Biochemist: The target is the hydrogenase maturation factor HypA from unclassified Ignavibacteria: MHELSLAQEIISITEQYYSSDNNERVKSIKVKIGKLQNVLPDSLEFCFNALIQNSKMENAKMMIEHVPIKLECKNCGNISEQDGYLFACPKCGCSAITVISGNELTVSEIEFENVSNNKEVLN

The starting nanobody is: QWQLVESGGGLVQAGGSLRLSCTASGFTSGIGIAGWYRQTAGNEREWVAFILPDGRTSYADSVKGRFTISRDNAKNTVYLQMNSLKPEDTAVYYCAADDSGNFRLSWGQGTPVTVSS

In silico complex, binder last:
Amino acid sequence: MHELSLAQEIISITEQYYSSDNNERVKSIKVKIGKLQNVLPDSLEFCFNALIQNSKMENAKMMIEHVPIKLECKNCGNISEQDGYLFACPKCGCSAITVISGNELTVSEIEFENVSNNKEVLN
Amino acid sequence: QWQLVESGGGLVQAGGSLRLSCTASGFTSGIGIAGWYRQTAGNEREWVAFILPDGRTSYADSVKGRFTISRDNAKNTVYLQMNSLKPEDTAVYYCAADDSGNFRLSWGQGTPVTVSS
């Protein structure tokens, strides 16, 4: 997984929610990242922080929610959570499995904050 | 794996200047994003400056107008020119960069900078 490309994608998705005439700033974003994406959080945060400077996202906090790998066995129907990269059913040993979670890459929440213009009155 | 090696730190009087260097070595397609961070005792690292692959730069408010980040891609080197140094700039300075070929973050060992009044 390319953390720079991932950070660029997250920013692009978030920008789709901007208003063109809006003075809102982004306070935080929540990102769901599946374990199969093999993302290094420190590298992702480094790239994100560098890319957001001098933008509406300046000082935004990125919160990463990790999504575990879940598999469904085609033979016995068992659903299991896997920590490793050995994809076999722990109940029956079958290798015919379906990955049902762990590939996520989504921006699930964006928190905006409004820029106050109260001081523009006679200050 | 590639590594970053910092140099240029030291003791300087307030109002003085230092130039920090950070050179990348190892297998790489070159430096991607690069930046400088600094850390004082008992505090978290704080960013100081970033430089993007296209040359765009950004600076923390506390150093704008005094510090300049630059890069020399032929030498795989990133610089931080620090002018008009203040005692508040005293910290251990860390270089950070991703490798544009494998996109792995690497940190330098840190180079101490002390600004005496």

How does it sit?

Structural biologist: All structures and binding effects here are model predictions, not laboratory measurements. Numbering runs sequentially along each chain, without an antibody scheme. The nanobody lies against a HypA helix, with its Ile33, Tyr37, Phe50, Ala96 and Leu105 around target Phe46. Binder Leu52 meets target Ala50, binder Trp47 and Ser58 meet target Gln53, and binder Phe103 reaches target His2.

Biochemist: The first round makes the substitution Ala96Val in the nanobody's CDR3. What happens?

Structural biologist: The variant is less likely to bind, by the model. Alanine rests against target Phe46, and valine's extra methyl groups may crowd that ring, though the variant cannot be placed reliably. The starting design remains the current lead.

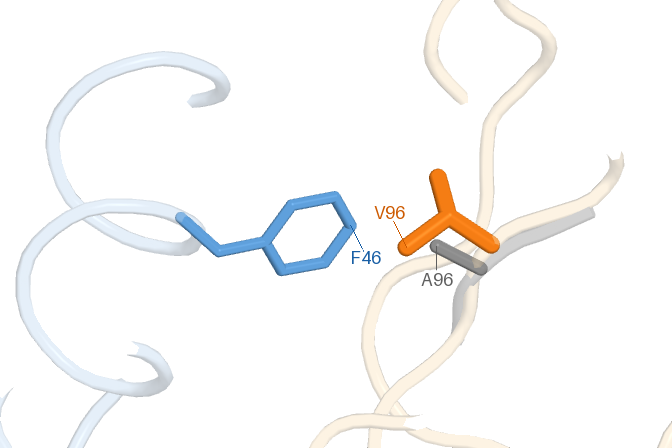
Ala96Val beside target Phe46, with the old side chain gray, the new one orange and target residues blue. In every panel, a dashed line is a polar contact in that particular model; a bond that most other predictions lack is treated as absent in the text.

Biochemist: And Arg104Gln, also in CDR3?

Structural biologist: Predicted binding is essentially unchanged, so arginine stays. Either residue only grazes target Leu40 and Ser43, suggesting the charge matters little. Binder Leu52 loses contact with target Ala50, at no evident cost.

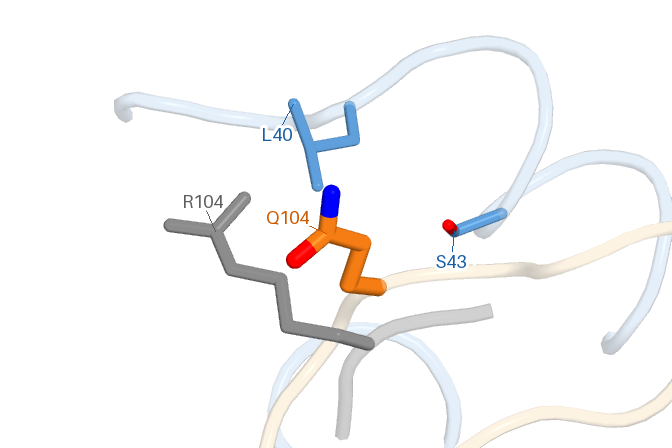
Arg104Gln with target Leu40 and Ser43.

Biochemist: What about Leu105Tyr next door?

Structural biologist: The model makes binding far less likely, and leucine stays. It lies against target Asp42, Ser43 and Phe46, with a backbone hydrogen bond to Ser43. Tyrosine yields no dependable pose; its larger, rigid ring may not fit.

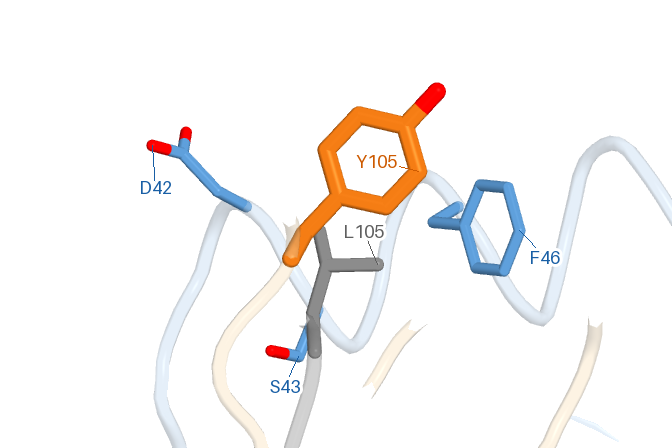
Leu105Tyr with target Asp42, Ser43 and Phe46.

Biochemist: How does Ser58Met fare in CDR2?

Structural biologist: It is far less likely to bind, by the model, and is dropped. The small, polar serine sits against target Gln53. Methionine may need more room, but there is no trustworthy complex to inspect.

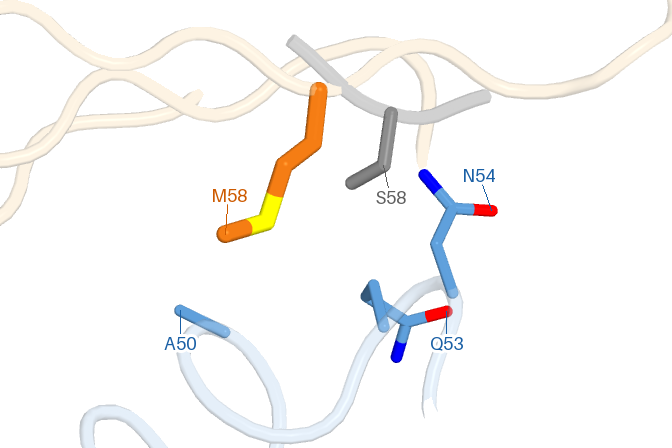
Ser58Met with target Ala50, Gln53 and Asn54.

Biochemist: What does Phe103Asp do in CDR3?

Structural biologist: The model finds it more likely to bind, making it the current lead. Phenylalanine simply leans on target His2. Aspartate keeps that contact, touches target Glu3 and hydrogen-bonds to the backbone of Glu3 and Leu4; a backbone hydrogen bond to target Ser43 also appears. A carboxylate suits the exposed amide groups where a helix begins, which probably outweighs repulsion from Glu3.

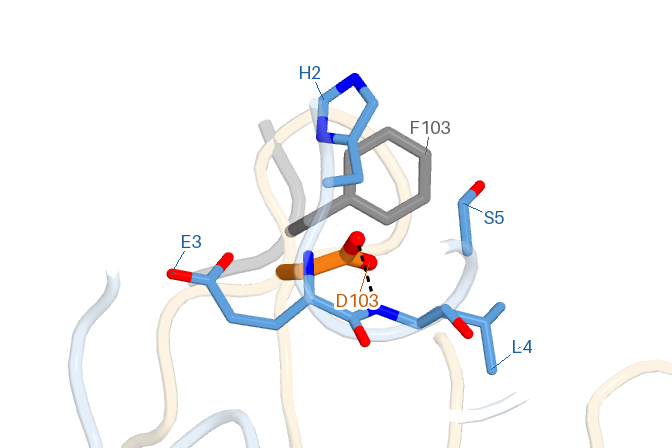
Phe103Asp with target His2, Glu3, Leu4 and Ser5.

Biochemist: On that design, what of Phe50Met in CDR2?

Structural biologist: Binding becomes much less likely in the prediction, so phenylalanine stays. Its ring spans target Phe46, Asn49, Ala50 and Gln53. The methionine variant has no reliable placement, perhaps because a flexible chain cannot replace that broad surface.

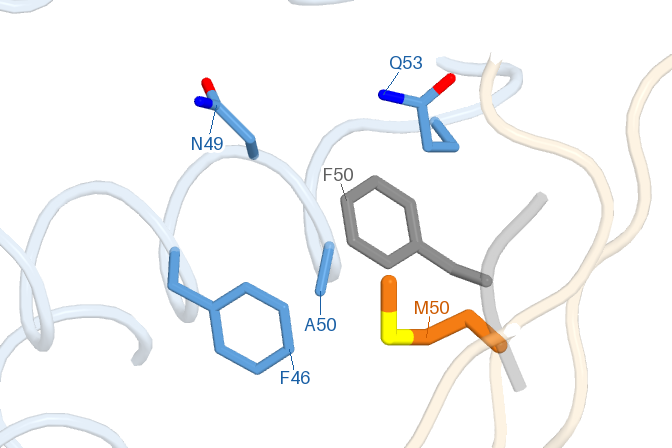
Phe50Met with target Phe46, Asn49, Ala50 and Gln53.

Biochemist: And Asn102Ser in CDR3?

Structural biologist: It is about as likely to bind, by the model, and is not carried forward. Asparagine brushes target Glu3 and serine brushes target Leu40, so both are peripheral.

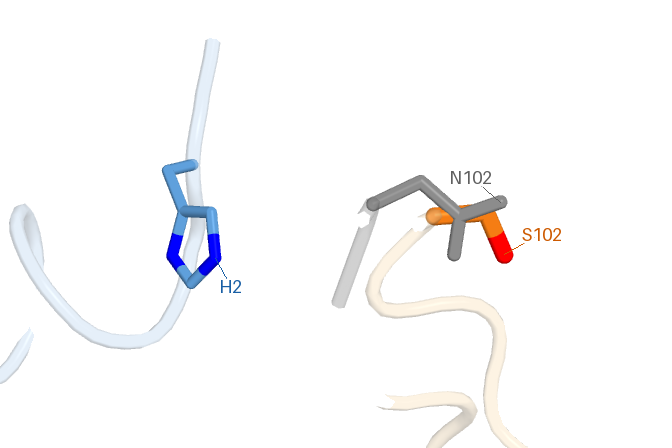
Asn102Ser with target His2.

Biochemist: What about Asn102Thr?

Structural biologist: This one is more likely to bind, the model says, and joins Phe103Asp in the current lead. Threonine, like asparagine, only skims target Glu3, so the contacts do not explain the gain.

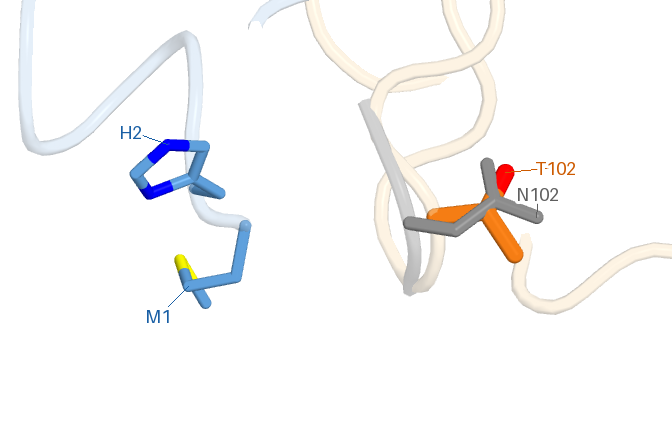
Asn102Thr with target Met1 and His2.

Biochemist: How does the round with Phe50Ile go?

Structural biologist: The modelled likelihood of binding drops sharply, and the current lead stands. No convincing pose emerges. Isoleucine is hydrophobic, but its short, branched shape presumably cannot cover the stretch from target Phe46 to Gln53 as the ring does.

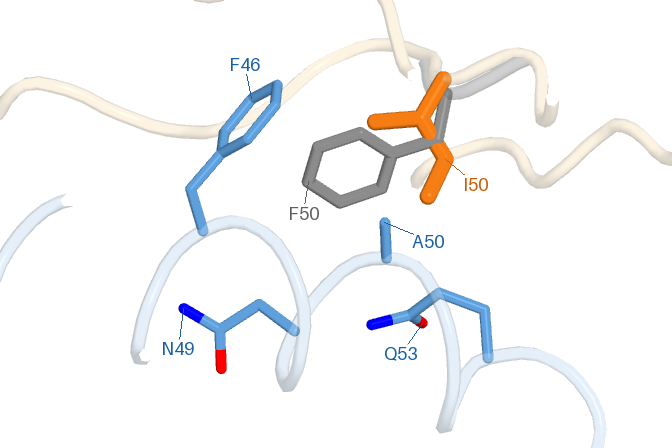
Phe50Ile laid onto the earlier design's pose, with target Phe46, Asn49, Ala50 and Gln53.

Biochemist: And Asp103Glu?

Structural biologist: That is less likely to bind, by the model, so aspartate stays. In the current lead it hydrogen-bonds to the target backbone from Met1 through Leu4. Glutamate still touches this segment and bonds to target Ser43, but within the segment bonds only to His2. Its extra length seems to misplace the charge. Binder Leu52 also leaves target Ala50.

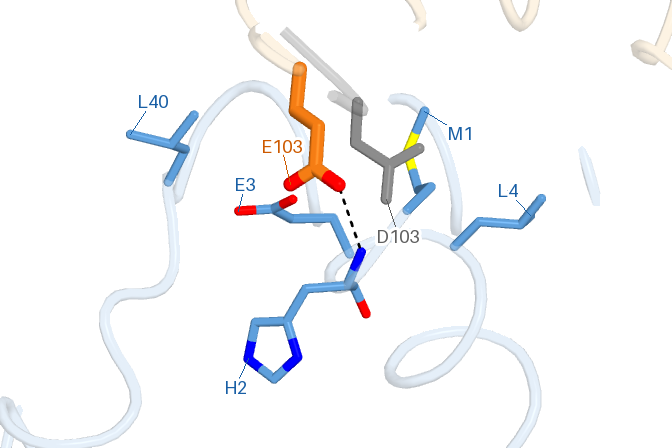
Asp103Glu with target Met1 through Leu4, and Leu40.

Biochemist: What happens with Ser58Tyr?

Structural biologist: The model rates it far less likely to bind, and serine stays. The pose is uncertain, but this and the methionine result suggest little room beside target Gln53.

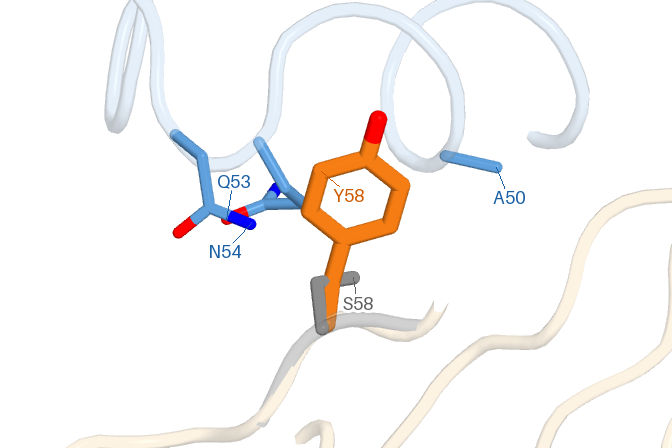
Ser58Tyr laid onto the earlier design's pose, with target Ala50, Gln53 and Asn54.

Biochemist: And Asp98Leu in CDR3?

Structural biologist: Binding is more likely, by the model, and the substitution enters the current lead. Aspartate touches only target Phe46, whereas leucine also reaches Ser43 and Cys47, and binder Tyr37 comes back into contact with Phe46. A nonpolar side chain plausibly suits this largely hydrophobic patch, avoiding the cost of shielding a charge from water.

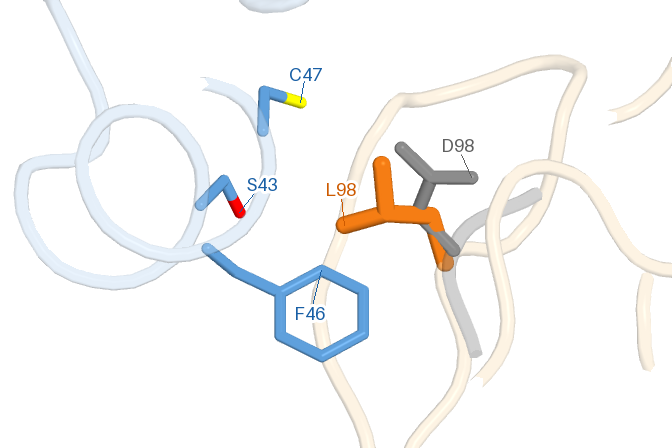
Asp98Leu with target Ser43, Phe46 and Cys47.

Biochemist: What does Phe50Ala do?

Structural biologist: It leaves the design far less likely to bind in the model, and is discarded. Of the ring's contacts, only a faint touch on target Ala50 survives, probably leaving a gap. Binder Leu52 also loses target Leu51, and binder Asp103 loses its bond to target Leu4.

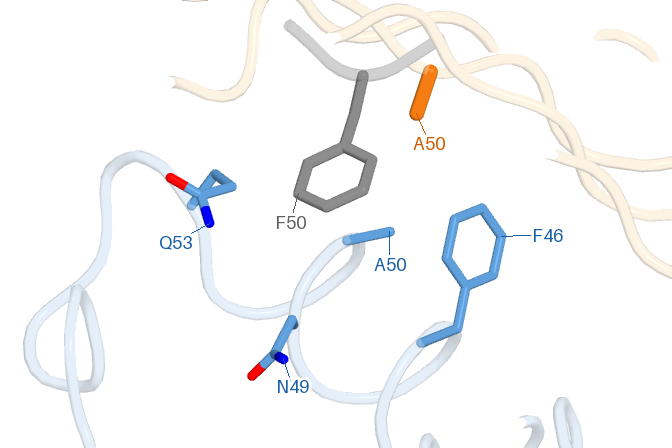
Phe50Ala with target Phe46, Asn49, Ala50 and Gln53.

Biochemist: How about Ile33Asp in CDR1?

Structural biologist: The predicted chance of binding falls steeply, so isoleucine stays. It nestles against target Phe46, Cys47 and Ala50. Aspartate gives no credible pose, and would presumably bury a charge against that nonpolar surface.

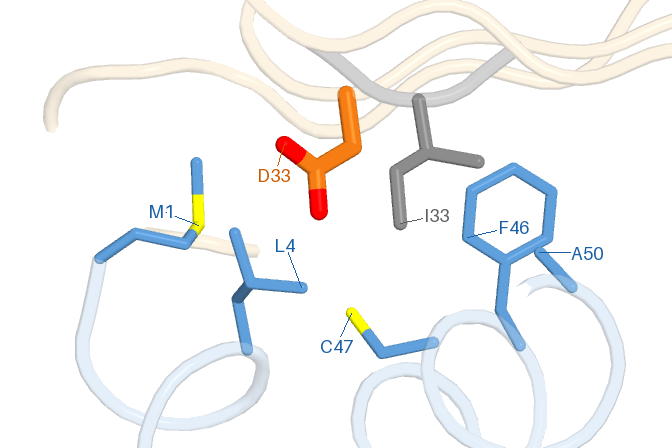
Ile33Asp with target Met1, Leu4, Phe46, Cys47 and Ala50.

Biochemist: And Phe50Met again, now alongside binder Thr102 and Leu98?

Structural biologist: It is again far less likely to bind, by the model, and is not kept. Methionine reaches target Phe46 and Ala50 but misses Asn49 and Gln53, while binder Leu52 loses target Leu51. This suggests the ring's breadth matters.

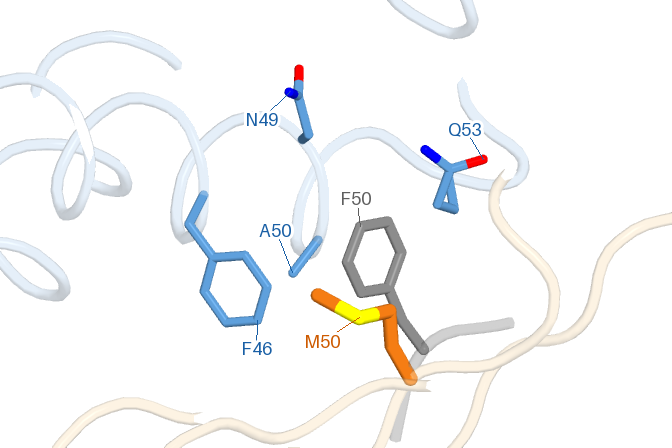
Phe50Met with target Phe46, Asn49, Ala50 and Gln53.

Biochemist: What about Asp103Gly?

Structural biologist: The model judges binding much less likely, and the current lead holds. Glycine keeps the backbone bond to target Ser43 but has no side chain to engage the backbone of target Glu3 and Leu4. A new contact between binder Leu98 and target Met1 evidently cannot compensate.

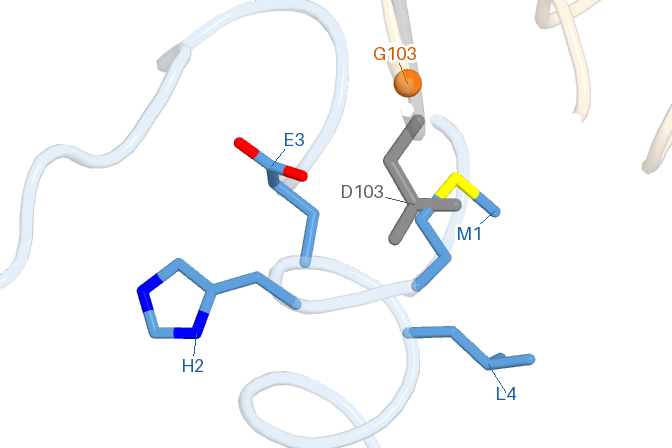
Asp103Gly with target Met1, His2, Glu3 and Leu4.

Biochemist: And Asp103Trp?

Structural biologist: It is less likely to bind, according to the model, so aspartate stays. Tryptophan lies against target Met1 and Leu4 and keeps the bond to Ser43, but loses aspartate's other hydrogen bonds, and binder Leu52 leaves target Leu51. Packing may partly make up for those bonds, which would explain a smaller loss than with glycine.

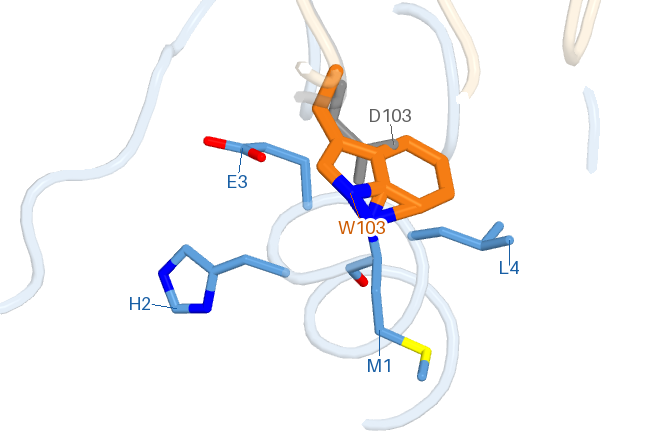
Asp103Trp with target Met1, His2, Glu3 and Leu4.

Biochemist: How does Leu105Pro fare?

Structural biologist: By the model it is far less likely to bind, and leucine stays. Proline touches target Asp42 and Ser43 but loses Phe46 and the backbone hydrogen bond to Ser43, consistent with its lack of an amide hydrogen. Binder Tyr37 also loses target Phe46, and binder Leu98 loses target Ser43.

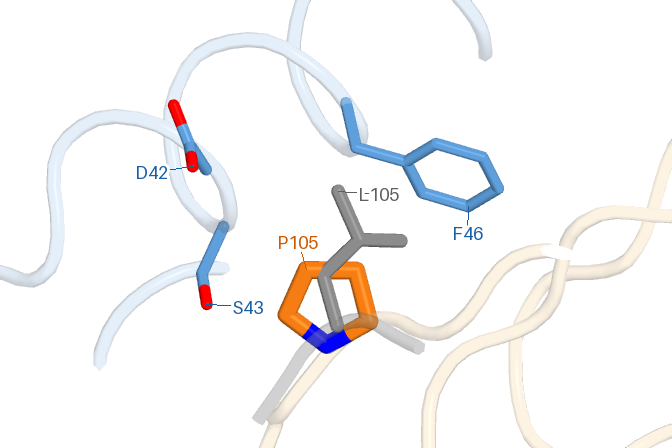
Leu105Pro with target Asp42, Ser43 and Phe46.

Biochemist: Which design ranks highest overall?

Structural biologist: Phe103Asp + Asn102Thr + Asp98Leu. It is far more likely to bind than the start, by the model, although the predicted interface is only moderately confident. Its sequence is: QWQLVESGGGLVQAGGSLRLSCTASGFTSGIGIAGWYRQTAGNEREWVAFILPDGRTSYADSVKGRFTISRDNAKNTVYLQMNSLKPEDTAVYYCAALDSGTDRLSWGQGTPVTVSS

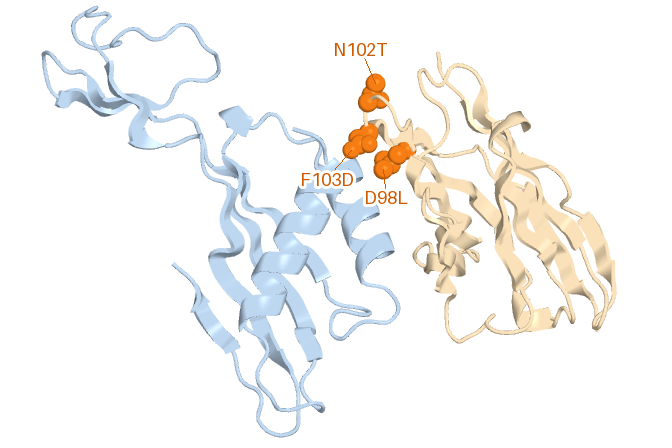
The final complex, with HypA pale blue, the nanobody pale orange and side chains that differ from the start as orange spheres.

Biochemist: So what does HypA want from a binder?

Structural biologist: The predictions favor hydrophobic cover around target Phe46, Cys47 and Ala50. On the binder, that means the broad ring of Phe50, aliphatic Ile33, Leu98 and Leu105, and a small Ala96. They also favor binder Asp103, a short carboxylate that meets the target's N-terminal backbone, and backbone hydrogen bonds from binder positions 103 and 105 to target Ser43. Binder Thr102 is preferred for unclear reasons.

They argue against negative charge at binder positions 33 and 98, added bulk at 58 and 96, losing the ring at 50, tyrosine or proline at 105, and lengthening or removing the acidic side chain at 103.